User: The target is an antitoxin epsilon/PezA domain-containing protein from Selenomonadaceae.

Target sequence: MRTKGGDTMTLEYNVTIHLEVLREGFAELLSDIRRFKDFVGVAAMDQRHPLAIFEKQVIGLYHGILGSGYNTMADVQELKGQLIFARAYIREMETEYAGELQRTGA

Starting nanobody, numbered sequentially: QVQLVESGGGLVQAGGSLRLSCAASGSISSLSHVGWYRQAPGKERELVAAIFIRSGITYYADSVKGRFTISRDNAKNTVYLQMNSLKPEDTAVYYCAARRKPFSSQYWGQGTQVTVSS

Predicted starting complex, target first:
């Protein structure tokens, strides 16, 4: 069973539209992560830093979208949740870093 | 392993209210976020609301903004979903889910049925 009230092309079109929006969201998130890494001074070779690990995970999702790794509405729903969660995670890291600066007087 | 238990579902008339609870077996401070999902018969599961434990940041799907409120009580290790102005289209099984870190495995509750009659 492929669609409700429509044909296969309609279902594929809806998935495609959602994936385009998600692709833009993950691209913006990657830009935000990279700016924050630059701001805190994360060394390019420090692959164990939480921001570097986070970036790598987001890159994987972004490339999966570009590479047709996702193609169902179930995929769309999972990716929506992951994007929402990831956006909040970087804000939490930013808040924690600001608190560390206040404690150290820097 | 985190266990999540939902409660508070039931039958309610349109316009009514329900509060769902999601109790965690351990401290919720160890979780990154707790989310509420719903799945109506024949539909894909969708994220309805989420709360990020450290920050208190919340998210709501457009279909529920202004009617649903997610909150947490860290002392009780419980996350709540207050559902007001309920509509028949809110009828679904509601699940809570949580992750410890971004992109880690999600822990799922068993689900609780919400039925809104006209």
């Amino acid at each position: 069973m492929r669609t409700k009230g429509g044909d296969t092309m309609t279902l594929e079109y809806n998935v495609t539209i959602h994936l385009e929006v998600l692709r833009e969201g993950f691209a913006e998130l990657l830009s935000d992560i990279r700016r924050f890494k630059d701001f805190v001074g994360v060394a390019a070779m420090d692959q164990r830093h939480p921001l570097a690990i986070f970036e790598k995970q987001v890159i994987g999702l972004y490339h999966g979208i570009l590479g047709s790794g996702y193609n169902t509405m179930a995929d769309v729903q999972e990716l929506k949740g992951q994007l929402i969660f990831a956006r909040a995670y970087i804000r939490e890291m930013e808040t924690e870093y600001a608190g560390e600066l206040q404690r150290t007087g820097a | 392993q985190v266990q999540l238990v939902e409660s508070g579902g039931g039958l309610v008339q349109a316009g009514g209210s329900l509060r769902l609870s999601c109790a965690a077996s351990g401290s919720i401070s160890s979780l990154s976020h707790v989310g509420w999902y719903r799945q109506a018969p024949g539909k894909e599961r969708e994220l309805v609301a989420a709360i990020f434990i450290r920050s208190g940041i919340t998210y709501y799907a457009d279909s529920v903004k202004g009617r649903f409120t997610i909150s947490r009580d860290n002392a009780k290790n419980t996350v709540y979903l207050q559902m007001n102005s309920l509509k028949p289209e809110d009828t679904a099984v509601y699940y809570c889910a949580a992750r410890r870190k971004p992109f880690s495995s999600q822990y799922w509750g068993q689900g609780t049925q919400v039925t809104v009659s006209s």

Reply: All structures and changes in binding here come from computation, not measurement.

User: What do R54H and P102S do together in the nanobody?

Reply: The pair is predicted to be harmful. In the parent sequence, Arg54 in CDR2 forms a salt bridge with target Glu96, and Pro102 in CDR3 rests against target Tyr89. The variant cannot be placed reliably on the target, and neither mutation can be singled out.

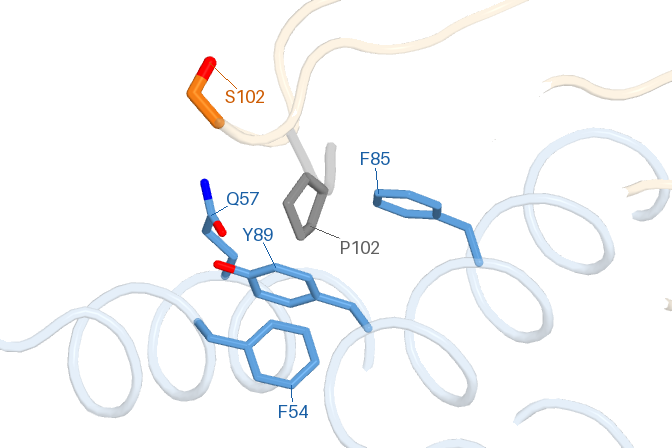
P102S, overlaid on the parent's pose near target Phe54, Gln57, Phe85 and Tyr89, with the old side chain gray, the new one orange and target residues blue. The close-ups each come from a single predicted structure, whose polar contacts are dashed; the description keeps to bonds found in a majority of the models.

User: What about Y59F?

Reply: This variant is predicted to bind more weakly, with an uncertain pose. Tyr59 in CDR2 lies against target Ile84. Phenylalanine lacks only the hydroxyl, so that contact doesn't explain the loss.

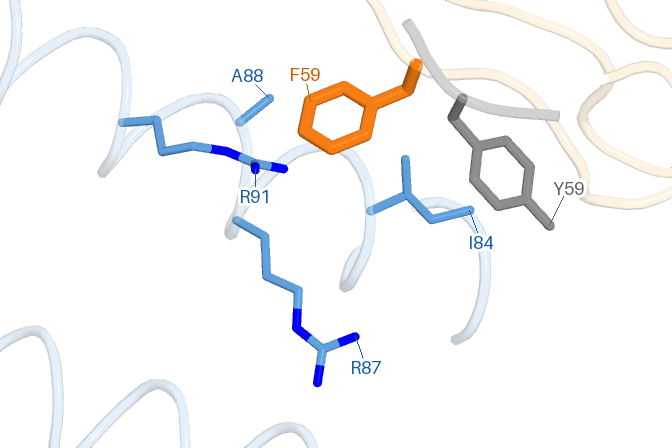
Y59F beside target Ile84, Arg87, Ala88 and Arg91.

User: And S55Q with F103I?

Reply: Together they are predicted to diminish binding. Ser55 in CDR2 hydrogen-bonds to target Glu92, while Phe103 in CDR3 nestles among target Phe54, Gln57, Val58, Leu61, Gln82 and Ala86. Isoleucine may fill that site poorly, but both changed at once and no dependable pose emerges.

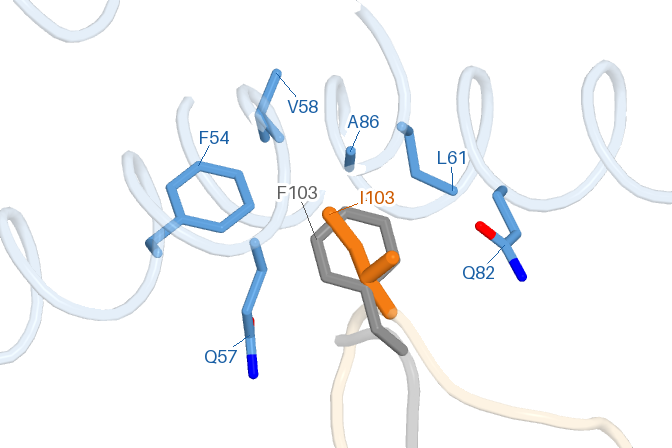
F103I with target Phe54, Gln57, Val58, Leu61, Gln82 and Ala86.

User: How does P102F fare?

Reply: It is predicted to be harmful, leaving the binding mode unclear. Phenylalanine could in principle stack on target Tyr89, but it gives up the backbone constraint of proline, which may shape CDR3.

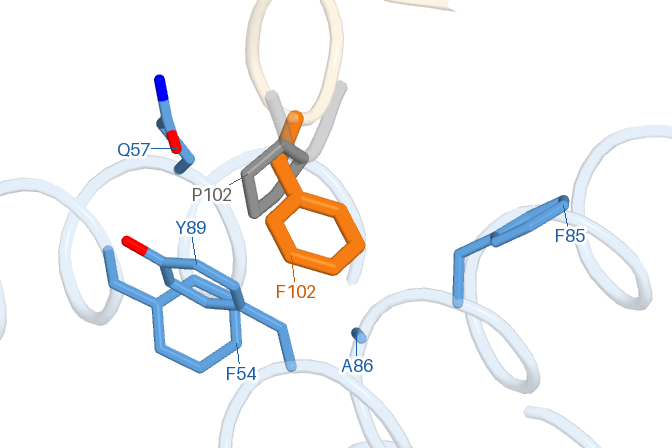
P102F near target Phe54, Gln57, Phe85, Ala86 and Tyr89.

User: What happens with F52Y?

Reply: The variant is predicted to bind more weakly and has no trustworthy placement. Phe52 in CDR2 covers target Ile84, Phe85 and Ala88, a nonpolar patch that may not accommodate a hydroxyl in this arrangement.

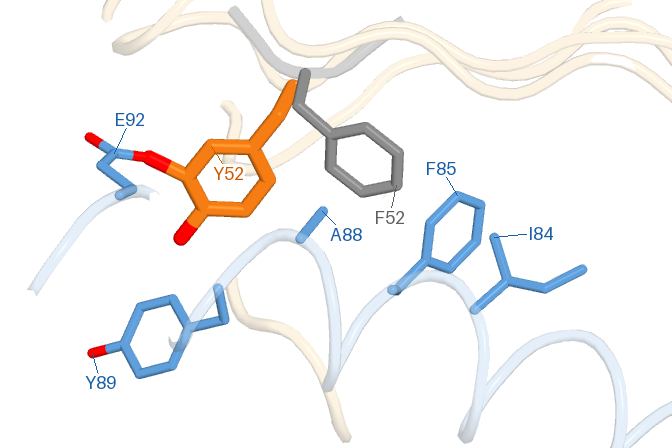
F52Y with target Ile84, Phe85, Ala88, Tyr89 and Glu92.

User: And Y59G?

Reply: It is predicted to boost binding greatly, and this variant becomes the parent sequence. Where tyrosine leaned on target Ile84, glycine only grazes Ile84 and Ala88. Elsewhere, nanobody Leu47 gains contact with target Gly81, Ile57 with Ala88, and Phe103 with Tyr89.

Removing the ring probably lets the nanobody settle differently against the helix. The gain comes despite losing the Ser55 backbone hydrogen bond to target Glu92, the Arg99 salt bridge to target Glu78, and the Phe103 contact with target Val58.

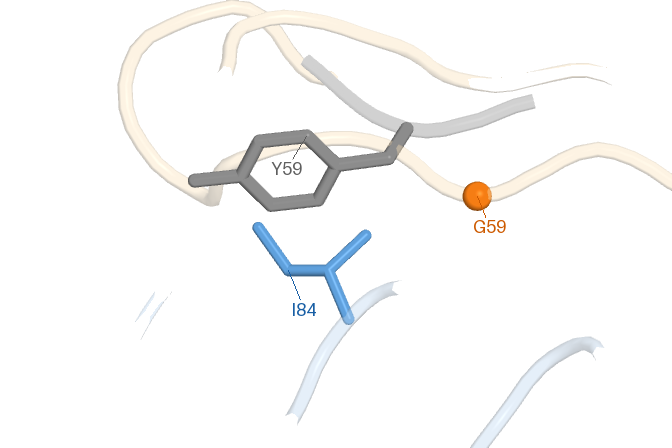
Y59G beside target Ile84.

User: What does P102K do?

Reply: It is predicted to be very harmful. Proline sat against target Tyr89, whereas the flexible lysine finds no lasting partner. Nanobody Arg54 also loses its salt bridge with target Glu96, suggesting a disturbance beyond CDR3.

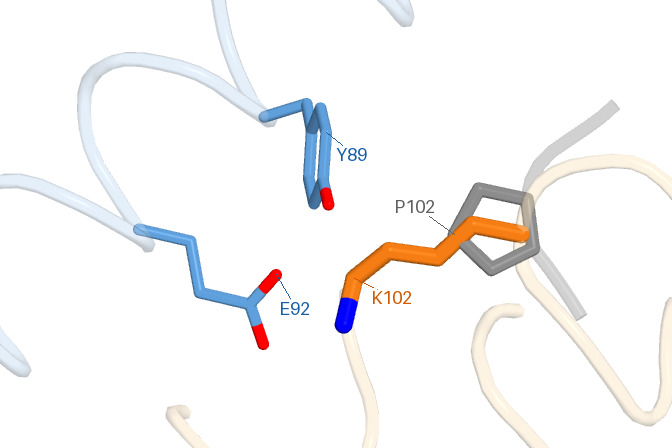
P102K near target Tyr89 and Glu92.

User: What about F52Y, now with Gly59 present?

Reply: Here it is predicted to be harmless, though no improvement, so Phe52 stays. That ring now meets target Ala88, Tyr89 and Glu92. Tyrosine keeps those contacts, touches target Phe85 and hydrogen-bonds to its backbone. The shifted setting seems to give the hydroxyl a partner, so one mutation can fare differently in different parents.

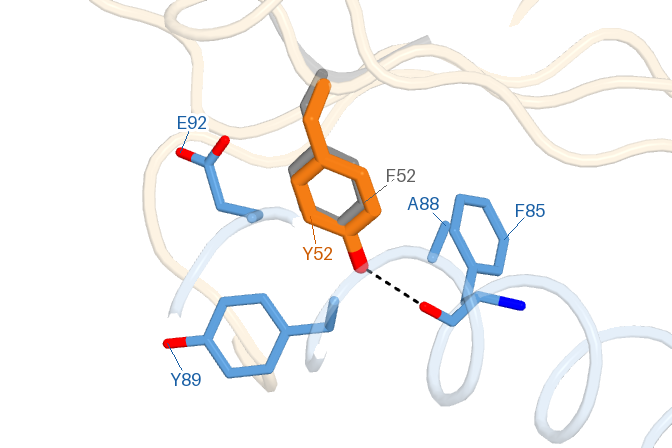
F52Y with target Phe85, Ala88, Tyr89 and Glu92.

User: And S55F?

Reply: This variant is predicted to bind more tightly and becomes the parent sequence. Serine offered a hydrogen bond to target Glu92. Phenylalanine makes a backbone hydrogen bond to that residue and spreads across Glu92, Thr95 and Glu96. The wider coverage probably helps, since even glutamates have nonpolar stems for a ring to rest on.

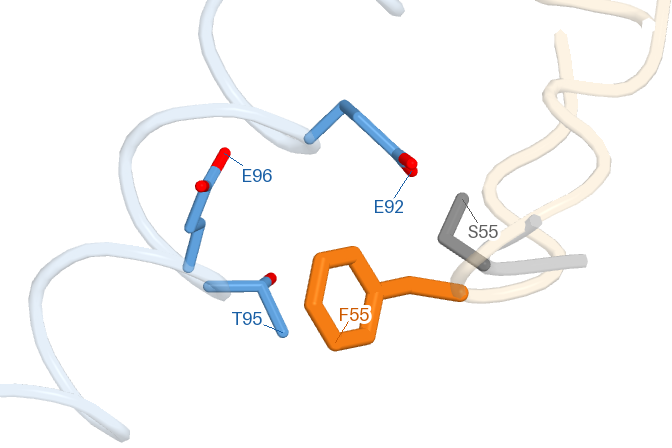
S55F with target Glu92, Thr95 and Glu96.

User: How about P102E?

Reply: It is predicted to diminish binding sharply. Glutamate still touches target Tyr89, as proline did, so the contacts don't explain this. Losing proline's rigidity is a plausible cause.

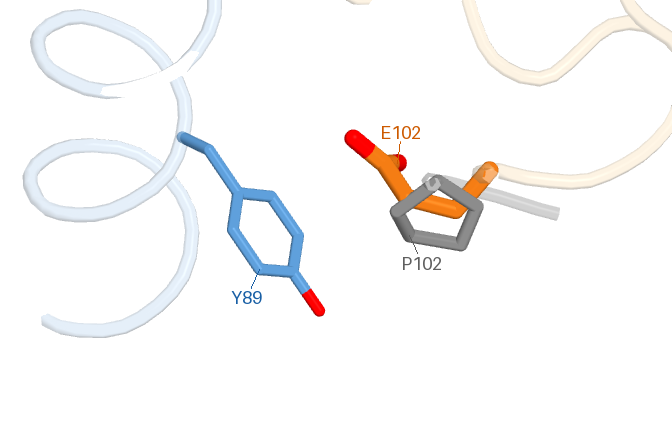
P102E beside target Tyr89.

User: What is the effect of T58F?

Reply: The variant is predicted to bind far more weakly, without a credible pose. Thr58 in CDR2 makes a backbone hydrogen bond to target Arg91. That bond needs no particular side chain, but a bulky ring might distort the strand presenting it.

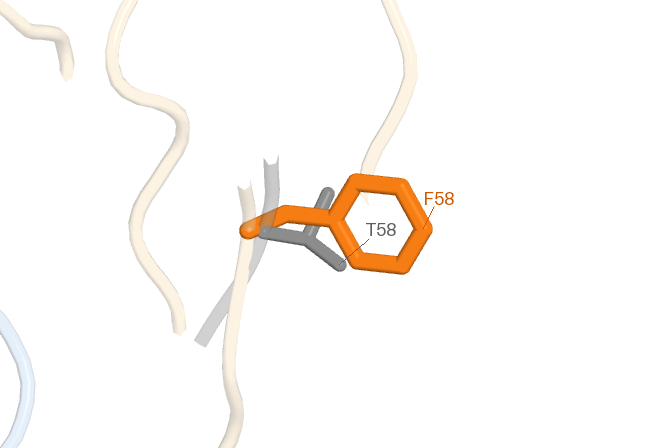
T58F overlaid on the parent's pose, with no target residue close enough to be drawn.

User: And F52E?

Reply: It is predicted to be very harmful, and the placement becomes uncertain. The ring against target Ala88, Tyr89 and Glu92 gives way to a negative charge, which likely sacrifices nonpolar contact and repels Glu92.

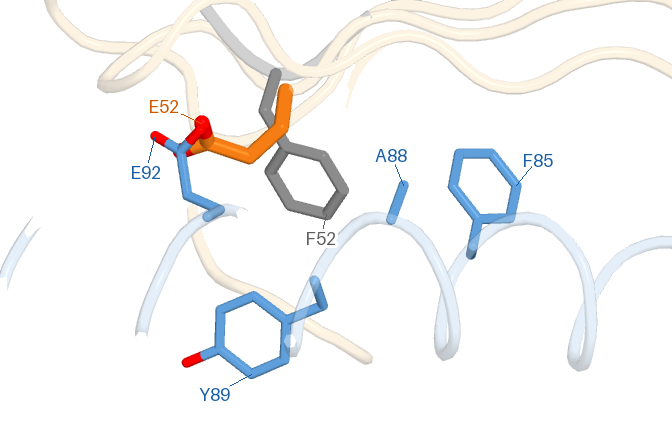
F52E overlaid on the parent's pose near target Phe85, Ala88, Tyr89 and Glu92.

User: What does P102S do alone?

Reply: It is predicted to diminish binding greatly. Serine holds no consistent contact with the target, and neighboring Phe103 also lets go of target Tyr89. This supports the idea that proline positions the loop for both residues.

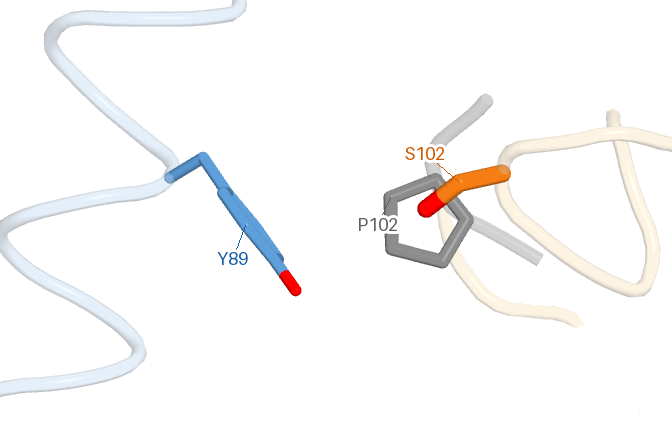
P102S beside target Tyr89.

User: How does G59Q fare?

Reply: The variant is predicted to bind much more weakly, with no well-defined pose. Gly59 just skims target Ile84, Ala88 and Arg91. Glutamine restores bulk there and probably obstructs the close approach that glycine allows.

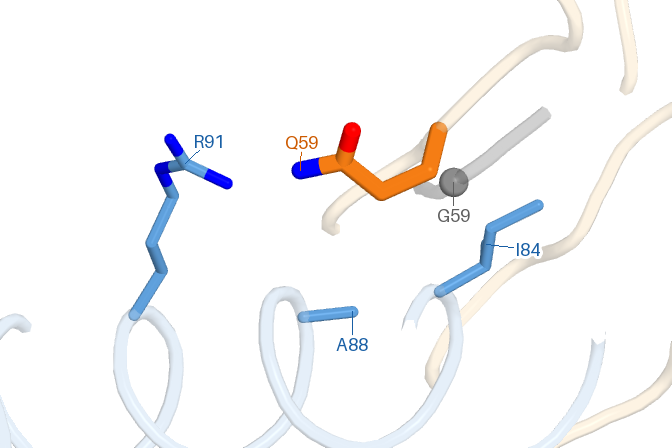
G59Q with target Ile84, Ala88 and Arg91.

User: What about F55H with I57A?

Reply: The pair is predicted to be helpful, and both carry forward into the parent sequence. His55 keeps phenylalanine's backbone hydrogen bond to target Glu92 and its coverage of Glu92, Thr95 and Glu96, while adding a hydrogen bond to Glu96. Ala57 gives up isoleucine's contact with target Ala88, stays against Arg91 and Glu92, and gains a backbone hydrogen bond to Glu92.

Nanobody Gly56 gains one to Glu92 too, while framework Glu44 loses touch with target Met73. A polar ring and a smaller neighbor may fit this acidic patch better, but neither can be credited separately.

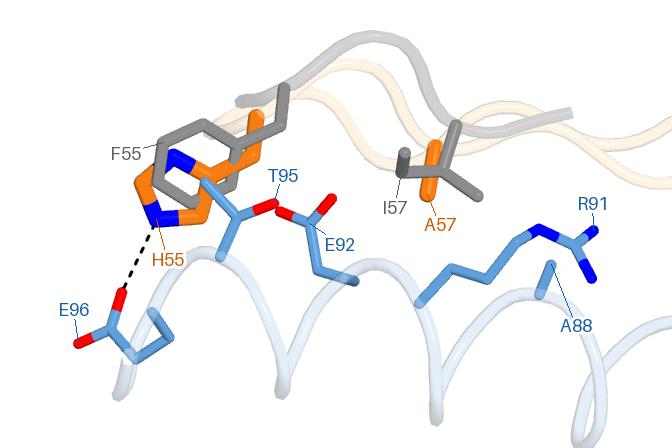
F55H and I57A with target Ala88, Arg91, Glu92, Thr95 and Glu96.

User: And H33L?

Reply: It is predicted to be neutral, so His33 remains in CDR1. Both side chains rest on target Phe85. Nanobody Leu47 and Ala50 gain contact with Phe85 while Phe52 and Phe103 lose it, and Glu44 regains target Met73. These exchanges apparently balance out.

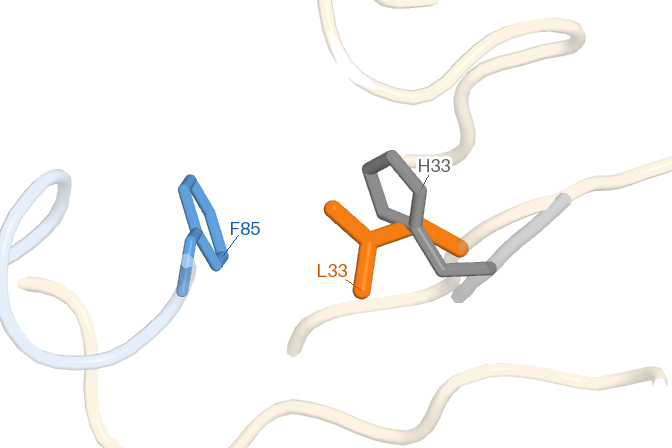
H33L beside target Phe85.

User: What happens with T58S?

Reply: Binding is predicted to stay about the same, and the parent keeps Thr58. Serine preserves the backbone hydrogen bond to target Arg91, so threonine's methyl group seems dispensable.

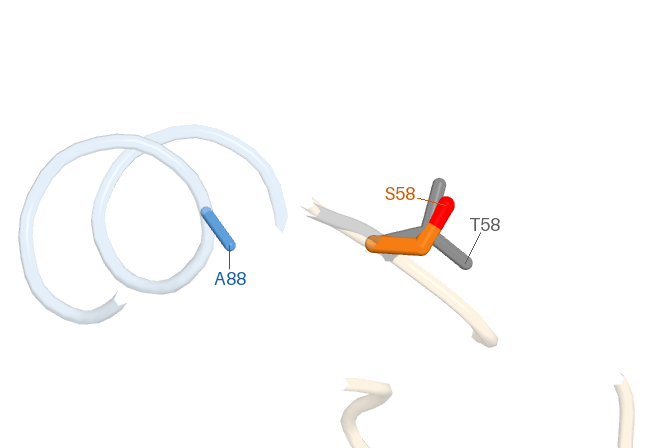
T58S near target Ala88.

User: How about F52R?

Reply: It is predicted to be very harmful, and no convincing pose remains. Phe52 now lies against target Phe85, Ala88, Tyr89 and Glu92. Arginine might pair with Glu92, but both charges fare badly here, suggesting that the site needs an aromatic ring.

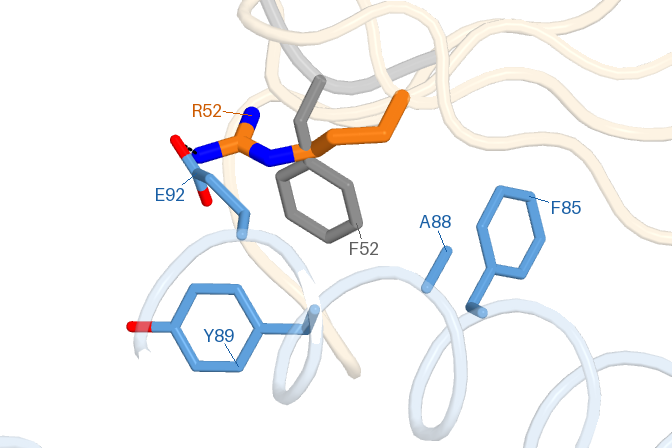
F52R with target Phe85, Ala88, Tyr89 and Glu92.

User: And H33M?

Reply: It is predicted to be harmless but no better, so His33 stays. Methionine touches target Phe85 as histidine did, and nanobody Arg99 now reaches Phe85 too. The position appears to accept varied side chains that can lie against that ring.

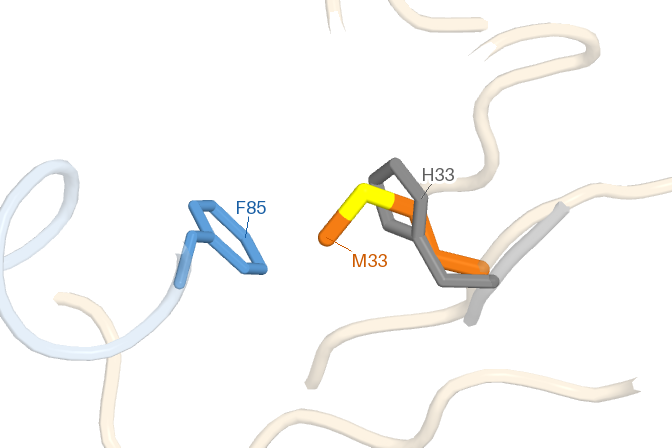
H33M beside target Phe85.

User: Which design is best overall, and what does this target want?

Reply: The best carries S55H, I57A and Y59G. It is predicted to bind far more tightly than the starting nanobody, with a confidently modelled interface.

Final sequence: QVQLVESGGGLVQAGGSLRLSCAASGSISSLSHVGWYRQAPGKERELVAAIFIRHGATGYADSVKGRFTISRDNAKNTVYLQMNSLKPEDTAVYYCAARRKPFSSQYWGQGTQVTVSS

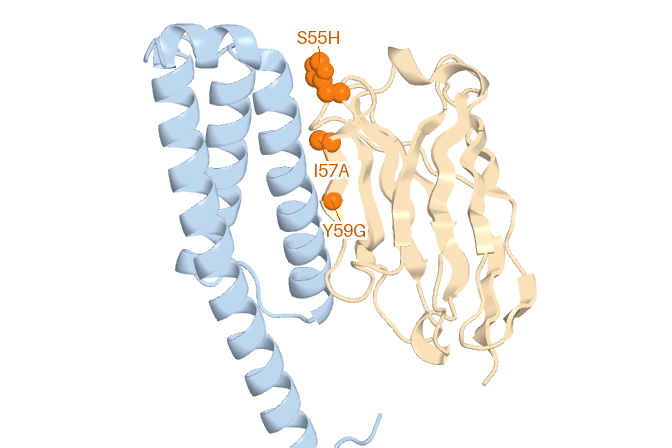
The whole final complex, with the target pale blue, the nanobody pale orange and side chains that differ from the start as orange spheres.

The predictions favor a close fit along the target helix from Gly81 to Glu96. On the nanobody, that means glycine at 59 and an aromatic ring at 52 against target Phe85, Ala88 and Tyr89. They favor keeping Pro102 on target Tyr89, with Phe103 reaching target Ile53, Phe54, Gln57, Phe85 and Tyr89, although Phe103 is never changed alone.

At the acidic end, they favor a ring at nanobody position 55, best as histidine paired with Ala57. There the CDR2 backbone hydrogen-bonds to target Arg91 and Glu92, and nanobody Arg54 pairs with Glu96. Position 33 tolerates histidine, leucine or methionine, and 58 accepts threonine or serine. The changes to avoid, by these predictions, are charge at 52, bulk at 58 or 59, and replacing Pro102.